Engineer: The target is a DUF2635 domain-containing protein from Enterobacteriaceae, possibly just one domain of it: MNKMKVKAAPGMKFPMEDNARKYITTEAVIVENTAYYRRAVQDGDLILVAEEPETAEQDTGPEKAKVKKEKQVGSDE

The starting binder is a nanobody, numbered sequentially rather than by an antibody scheme: QWQLVESGGGLVQAGGSLRLSCTASGFQSPIYGMGWYRQTAGNEREWVAFIKRNGVAFYADSVKGRFTISRDNAKNTVYLQMNSLKPEDTAVYYCAALARIPGSKWGKNEEYWGQGTPVTVSS

Structure prediction before any mutation:
């Protein structure tokens, strides 16, 4: 149930995971925090606007977070 | 501390040209792309141009054919060459950088903003 709010990088449109005929464009949308969308953010094709607060479950272990920004989840496991 | 420093703004007559530049410094992780937005009084910021790290550039329809964005990765600098300027191009131009948040566990990114450089195009 971890979600994130993303929009496409400027000038681009990015196909949605569950329906390639729909695109993420300039308006931010809420999507599931899946590997599909995470990779797009890592590649700079999507911009992370916000991430919903939620416990990190299986995806990550503990991590030291030194960067504080708008809403950064504290230390994950 | 990171910085985005814009320069090159000013007053120019319609039909003229200006070249804006923006230099990024102090970023602790990769910059995925950089671009330009502009804002007139009483309006929301409007996207103008964006160039990815790999050199692929994108433009708003209103500036295609007149504006060219380019970059110098060695200097972390982007340029906006603005030709055939019109009075409606008058705005404050903001540099933006899309960069990885340092230390993020899956490479989250966000946009970082400069202070803006004013451009006035007189008729």
């Amino acid at each position: 149930m971890n979600k994130m709010k993303v929009k496409a990088a400027p000038g681009m449109k990015f196909p949605m995971e569950d329906n390639a005929r729909k695109y993420i464009t300039t308006e931010a949308v809420i999507v599931e925090n899946t590997a599909y969308y995470r990779r797009a953010v890592q590649d700079g094709d999507l911009i992370l606007v916000a991430e919903e607060p939620e416990t990190a479950e299986q995806d990550t272990g503990p991590e030291k977070a030194k960067v504080k920004k708008e809403k950064q989840v504290g230390s994950d496991e | 501390q990171w910085q985005l420093v814009e320069s090159g703004g000013g007053l120019v007559q319609a039909g003229g040209s200006l070249r804006l530049s923006c230099t990024a410094s102090g970023f602790q992780s990769p910059i995925y792309g950089m671009g330009w937005y502009r804002q007139t009084a009483g309006n929301e910021r409007e996207w103008v141009a964006f160039i990815k790290r790999n050199g692929v550039a994108f433009y708003a329809d209103s500036v295609k054919g007149r504006f060219t964005i380019s970059r110098d990765n060695a200097k972390n600098t982007v340029y906006l060459q603005m030709n055939s300027l019109k009075p409606e191009d008058t705005a404050v131009y903001y540099c933006a950088a899309l960069a990885r948040i340092p230390g993020s566990k899956w490479g989250k990114n966000e946009e970082y903003w400069g202070q803006g450089t004013p451009v006035t195009v007189s008729s």

Where does it sit?

Analyst: Mainly on the target's loop around P10 and the stretch from R38 to L48, which runs from a helix through a turn into a strand. All structures and binding effects here are computed predictions rather than measurements.

Engineer: Call the best design so far the baseline. Suppose it acquires S to N at position 104, a CDR3 residue with no lasting target contact. Which way would binding move?

Analyst: Downward, the prediction says. The variant has no reliable pose, and the serine's contacts don't explain why.

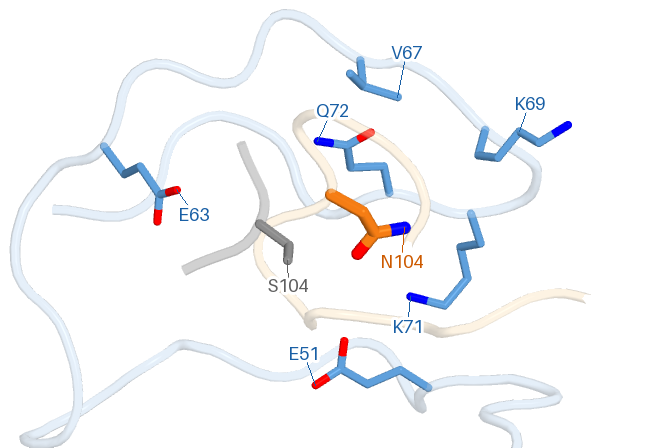
S to N at position 104 near target E51, K69 and Q72, with the old side chain gray, the new one orange and target residues blue. Here and below, any dashes link polar atoms that lie close in one sampled model; the description keeps to bonds found in a majority of the models.

Engineer: In CDR2, F50 rests on target P10. Compare F to L at position 50 with the baseline: which binds more tightly?

Analyst: The baseline is predicted to. No convincing complex emerges with leucine, perhaps because the proline needs a flat aromatic ring to lie against.

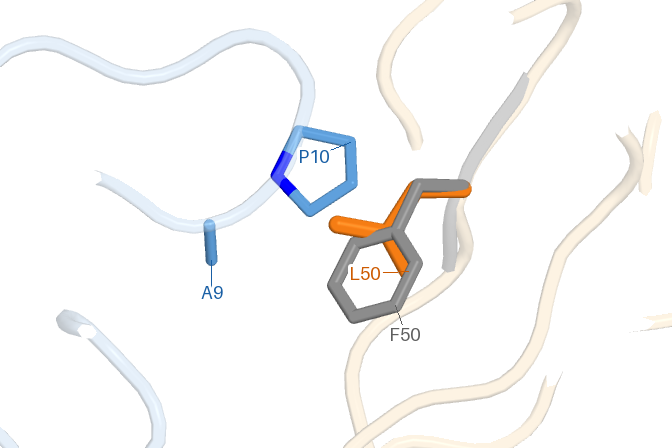
F to L at position 50, beside target A9 and P10.

Engineer: In CDR3, N109 hydrogen-bonds to the backbone of target V41, L46 and L48, and leans on V41. Any benefit from N to L at position 109?

Analyst: None; it's a predicted liability, and the binder's placement becomes uncertain. Leucine is similar in size but lacks the amide, so lost hydrogen bonds are the likely cause.

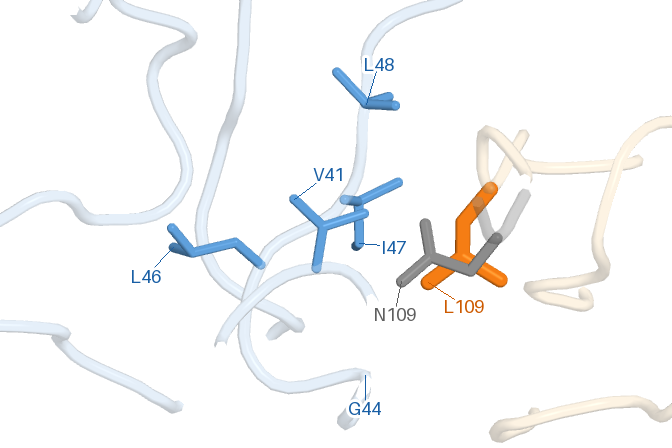
N to L at position 109, with target V41, L46 and L48.

Engineer: W106 in CDR3 lies against target M4, R38 and V41, with a backbone hydrogen bond to Q42. Does W to T at position 106 tighten the hold on the target?

Analyst: No, modelled binding is weaker, with no dependable pose. Threonine is probably too small to span the surface that tryptophan covers.

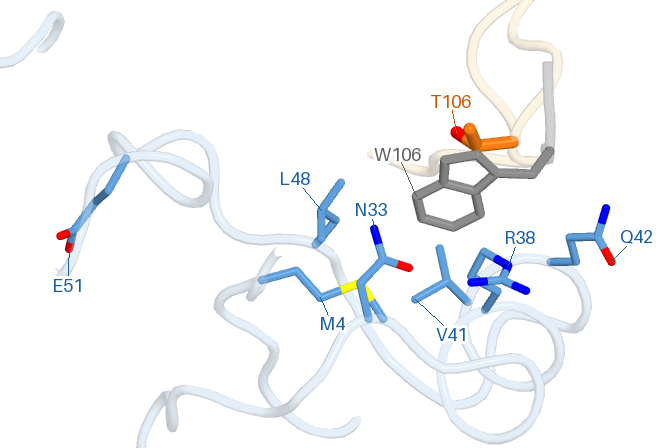
W to T at position 106, with target M4, R38, V41 and Q42.

Engineer: F58 in CDR2 touches target G11 and M12. Does the variant with F to T at position 58 bind more tightly than the baseline?

Analyst: Yes, far more tightly in the prediction, and it becomes the baseline. Threonine keeps those contacts and hydrogen-bonds to the backbone of target P10. Binder F50 now also reaches target A9 and M12, while binder Y32 loses its hydrogen bond to the target's Q42 backbone. A small hydroxyl-bearing side chain seems to let the target loop nestle closer.

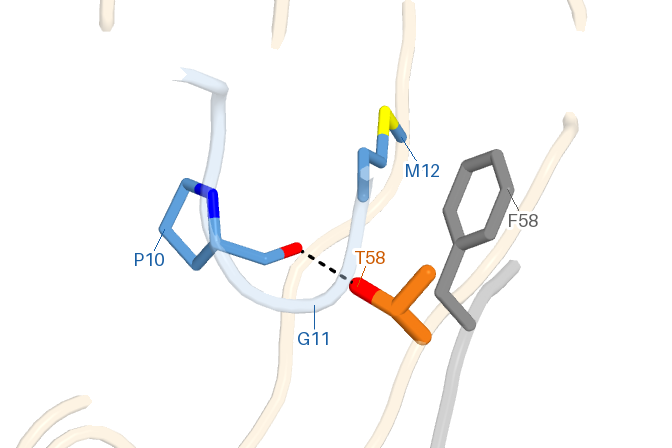
F to T at position 58, beside target P10, G11 and M12.

Engineer: Q28 in CDR1 has no steady partner on the target. If the baseline takes Q to T at position 28, where does binding go?

Analyst: Probably nowhere; the prediction stays flat. Threonine doesn't engage the target either, which presumably explains it. Q28 stays.

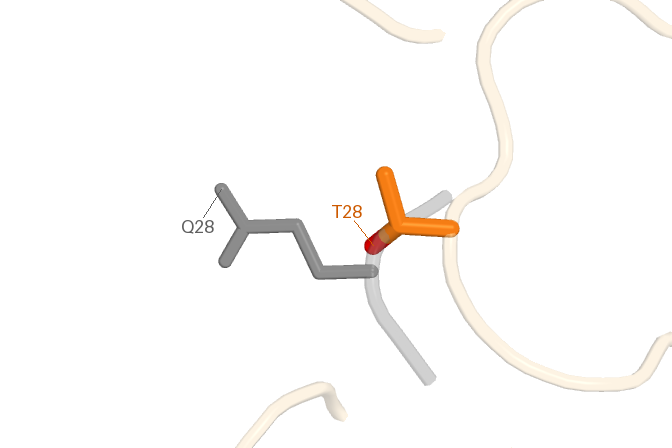
Q to T at position 28, with no target residue close enough to show.

Engineer: K105 in CDR3 only grazes target E57. Which binds more tightly, the baseline or the variant with K to S at position 105?

Analyst: The variant is predicted to, so serine is carried forward. It makes no lasting target contact, and the pose shifts. A shorter side chain may help CDR3 settle, but the contacts don't establish a reason.

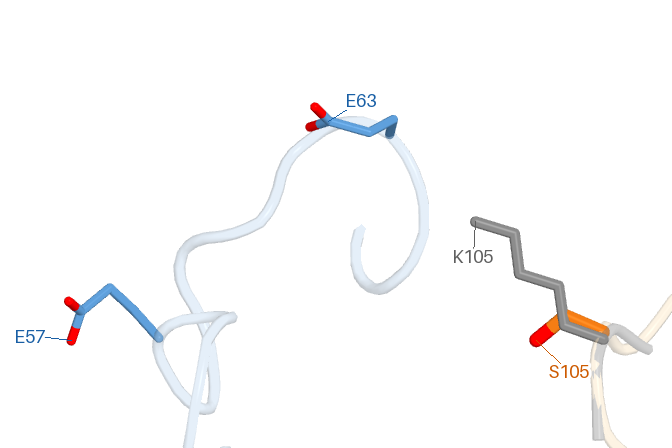
K to S at position 105, with target E57 and E63.

Engineer: L98 in CDR3 sits against target G44 and I47. Is anything gained from L to W at position 98?

Analyst: No, it's a large predicted liability. Tryptophan touches target P10 and I47, and the binder moves. Binder W106 loses its contact with target M4 and its hydrogen bond to Q42, and binder N109 loses its bond to the target's V41 backbone. The bulky ring appears to push them out of place.

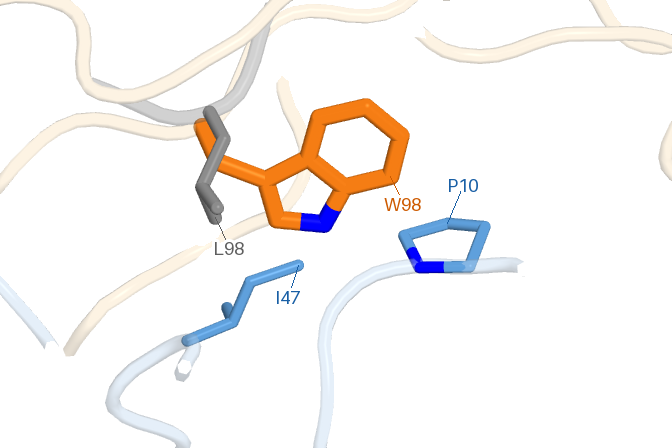
L to W at position 98, beside target P10 and I47.

Engineer: R53 in CDR2 just brushes target Q42. Is the target held more tightly with R to I at position 53?

Analyst: No, computed binding is essentially unchanged, so arginine stays. Isoleucine finds no steady partner, suggesting a peripheral position. Binder Y32 gains contact with target G44, and binder E111 a salt bridge to target K7, without evident net benefit.

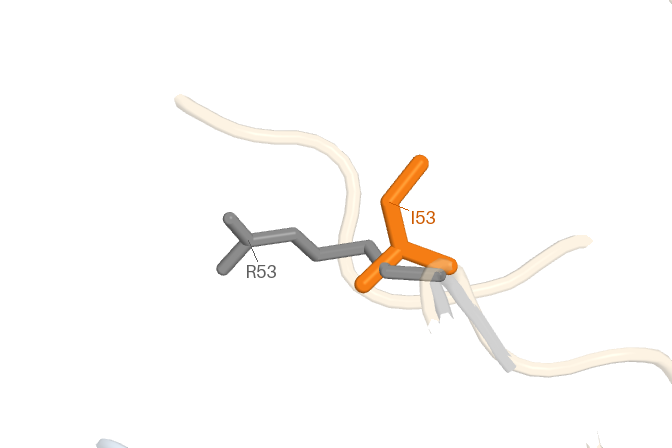
R to I at position 53, with no target residue near enough to draw.

Engineer: V56 in CDR2 hardly reaches target M12. Does the variant with V to Y at position 56 bind more tightly?

Analyst: No, about as tightly, by prediction, and valine is kept. Tyrosine does rest on M12, but that added contact apparently contributes little.

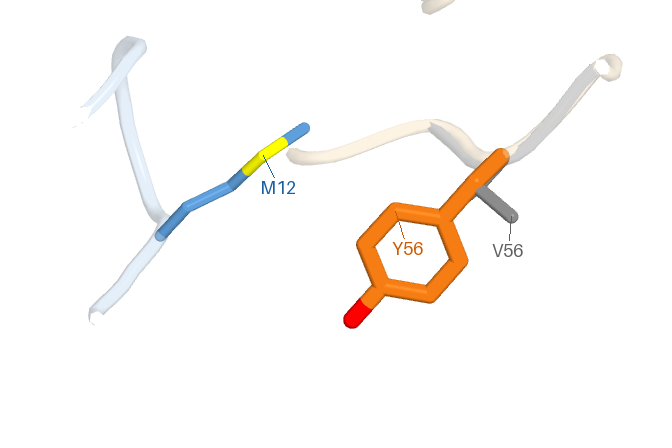
V to Y at position 56, beside target M12.

Engineer: Binder F50 now covers target A9, P10 and M12. With F to M at position 50, which direction would binding take?

Analyst: Steeply downward, as modelled. Methionine keeps A9 and P10 but loses M12, and the pose changes. Together with the leucine variant, this suggests that hydrophobicity alone cannot replace the rigid ring.

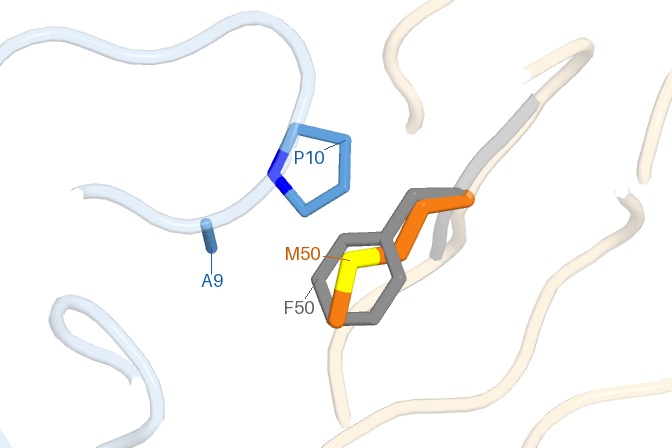
F to M at position 50, beside target A9 and P10.

Engineer: G107 in CDR3 lightly touches target V41 and Q42. Between G to S at position 107 and the baseline, which binds more tightly?

Analyst: The baseline, by a wide predicted margin. The variant can't be placed with confidence. There may be no room for a side chain, or the loop may need backbone angles that favor glycine.

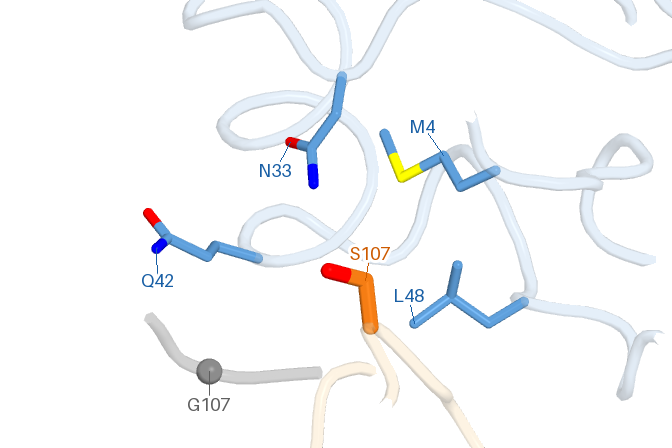
G to S at position 107, with target M4, N33, Q42 and L48.

Engineer: Y32 in CDR1 leans on target Q42. Any binding benefit from Y to L at position 32?

Analyst: Yes, a predicted benefit, and the mutation joins the baseline. Leucine lies against target D43 and G44, and binder R100 gains a hydrogen bond to the target's Q42 backbone. The smaller side chain may fit the end of the helix better and give R100 access.

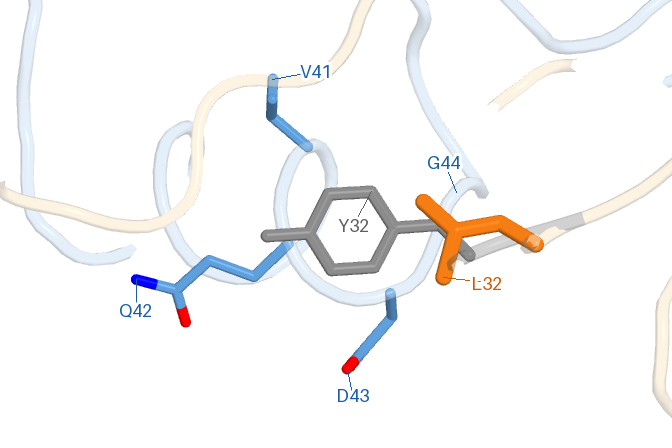
Y to L at position 32, with target Q42, D43 and G44.

Engineer: Binder N109 still touches target V41 and bonds to the backbone of V41, L46 and L48. Does N to M at position 109 strengthen binding to the target?

Analyst: No, it's expected to be much weaker, and no trustworthy pose appears. Like leucine, methionine cannot stand in for an amide that both donates and accepts hydrogen bonds, which probably explains both losses.

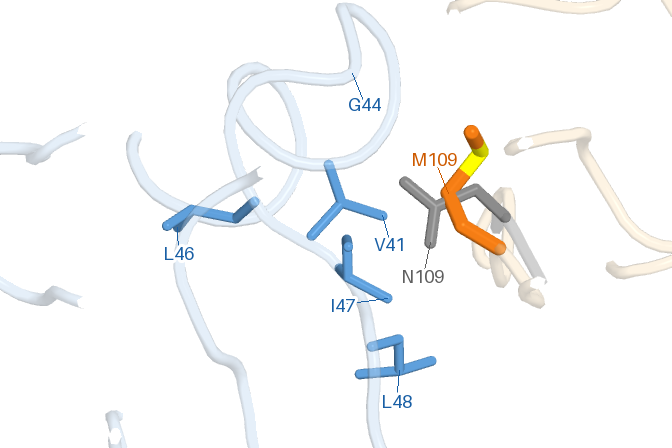
N to M at position 109, with target V41, L46 and L48.

Engineer: Binder L98 still meets target G44 and I47. Does the variant with L to Y at position 98 bind more tightly than the baseline?

Analyst: No, far less tightly, according to the prediction. Tyrosine keeps I47 but trades G44 for P10, as tryptophan does. This spot seems to suit a compact aliphatic side chain better than a large ring.

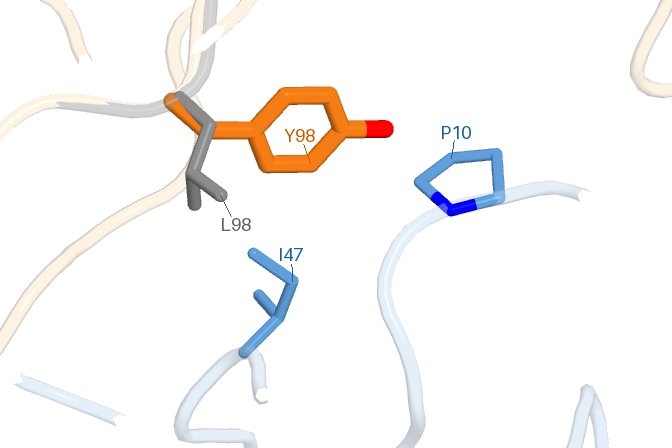
L to Y at position 98, beside target P10 and I47.

Engineer: Binder W106 spans target M4, R38 and V41 and keeps its backbone hydrogen bond to Q42. If the baseline acquires W to M at position 106, how would binding move?

Analyst: Sharply downward, in the computed result. Methionine merely skims target N33, the binder shifts, and its K108 loses a salt bridge to target E51. Since threonine also falls short, the broad indole ring is probably what matters.

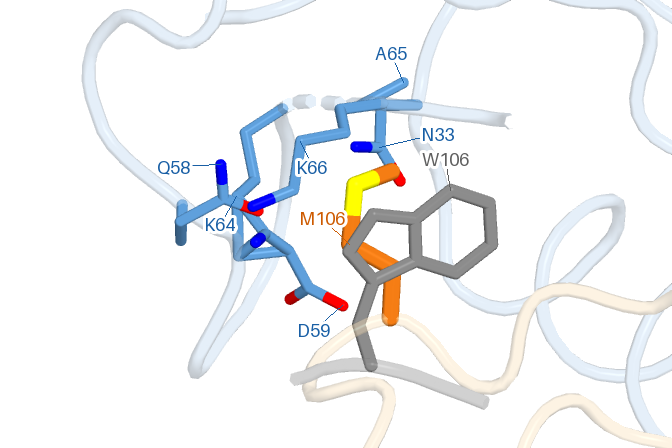
W to M at position 106, with target residues including N33, Q58 and D59.

Engineer: Which design is best overall?

Analyst: The one combining F to T at position 58, K to S at position 105 and Y to L at position 32. Its modelled interface is confident, and its predicted binding is far better than the start's.

Its sequence is: QWQLVESGGGLVQAGGSLRLSCTASGFQSPILGMGWYRQTAGNEREWVAFIKRNGVATYADSVKGRFTISRDNAKNTVYLQMNSLKPEDTAVYYCAALARIPGSSWGKNEEYWGQGTPVTVSS

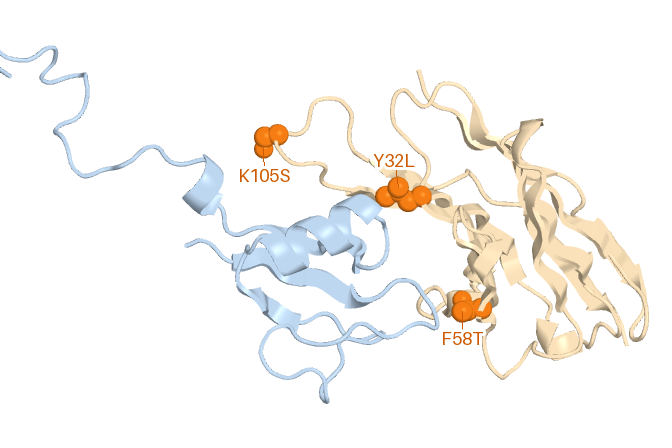
The whole final complex, with the target pale blue, the binder pale orange and the side chains that differ from the start as orange spheres.

Engineer: What does this target want from a binder?

Analyst: At the target's A9 to M12 loop, the predictions favor an aromatic ring at binder position 50 and a small hydrogen-bonding side chain, threonine, at 58. Along the target's R38 to L48 stretch, they favor a binder with broad tryptophan at 106, glycine at 107, asparagine at 109 to pair with exposed backbone, and compact leucines at 32 and 98. Serine is preferred to lysine at 105, for unclear reasons.

The modelled interface also has binder W47 against target P10 and G11, and salt bridges from binder K52 and K108 to target D45 and E51 respectively, though no variant tests those positions. The mutations at binder positions 28, 53 and 56 make little difference. The predictions argue against large rings at 98, a side chain at 107, hydrophobic replacements at 109, and giving up the rings at 50 and 106.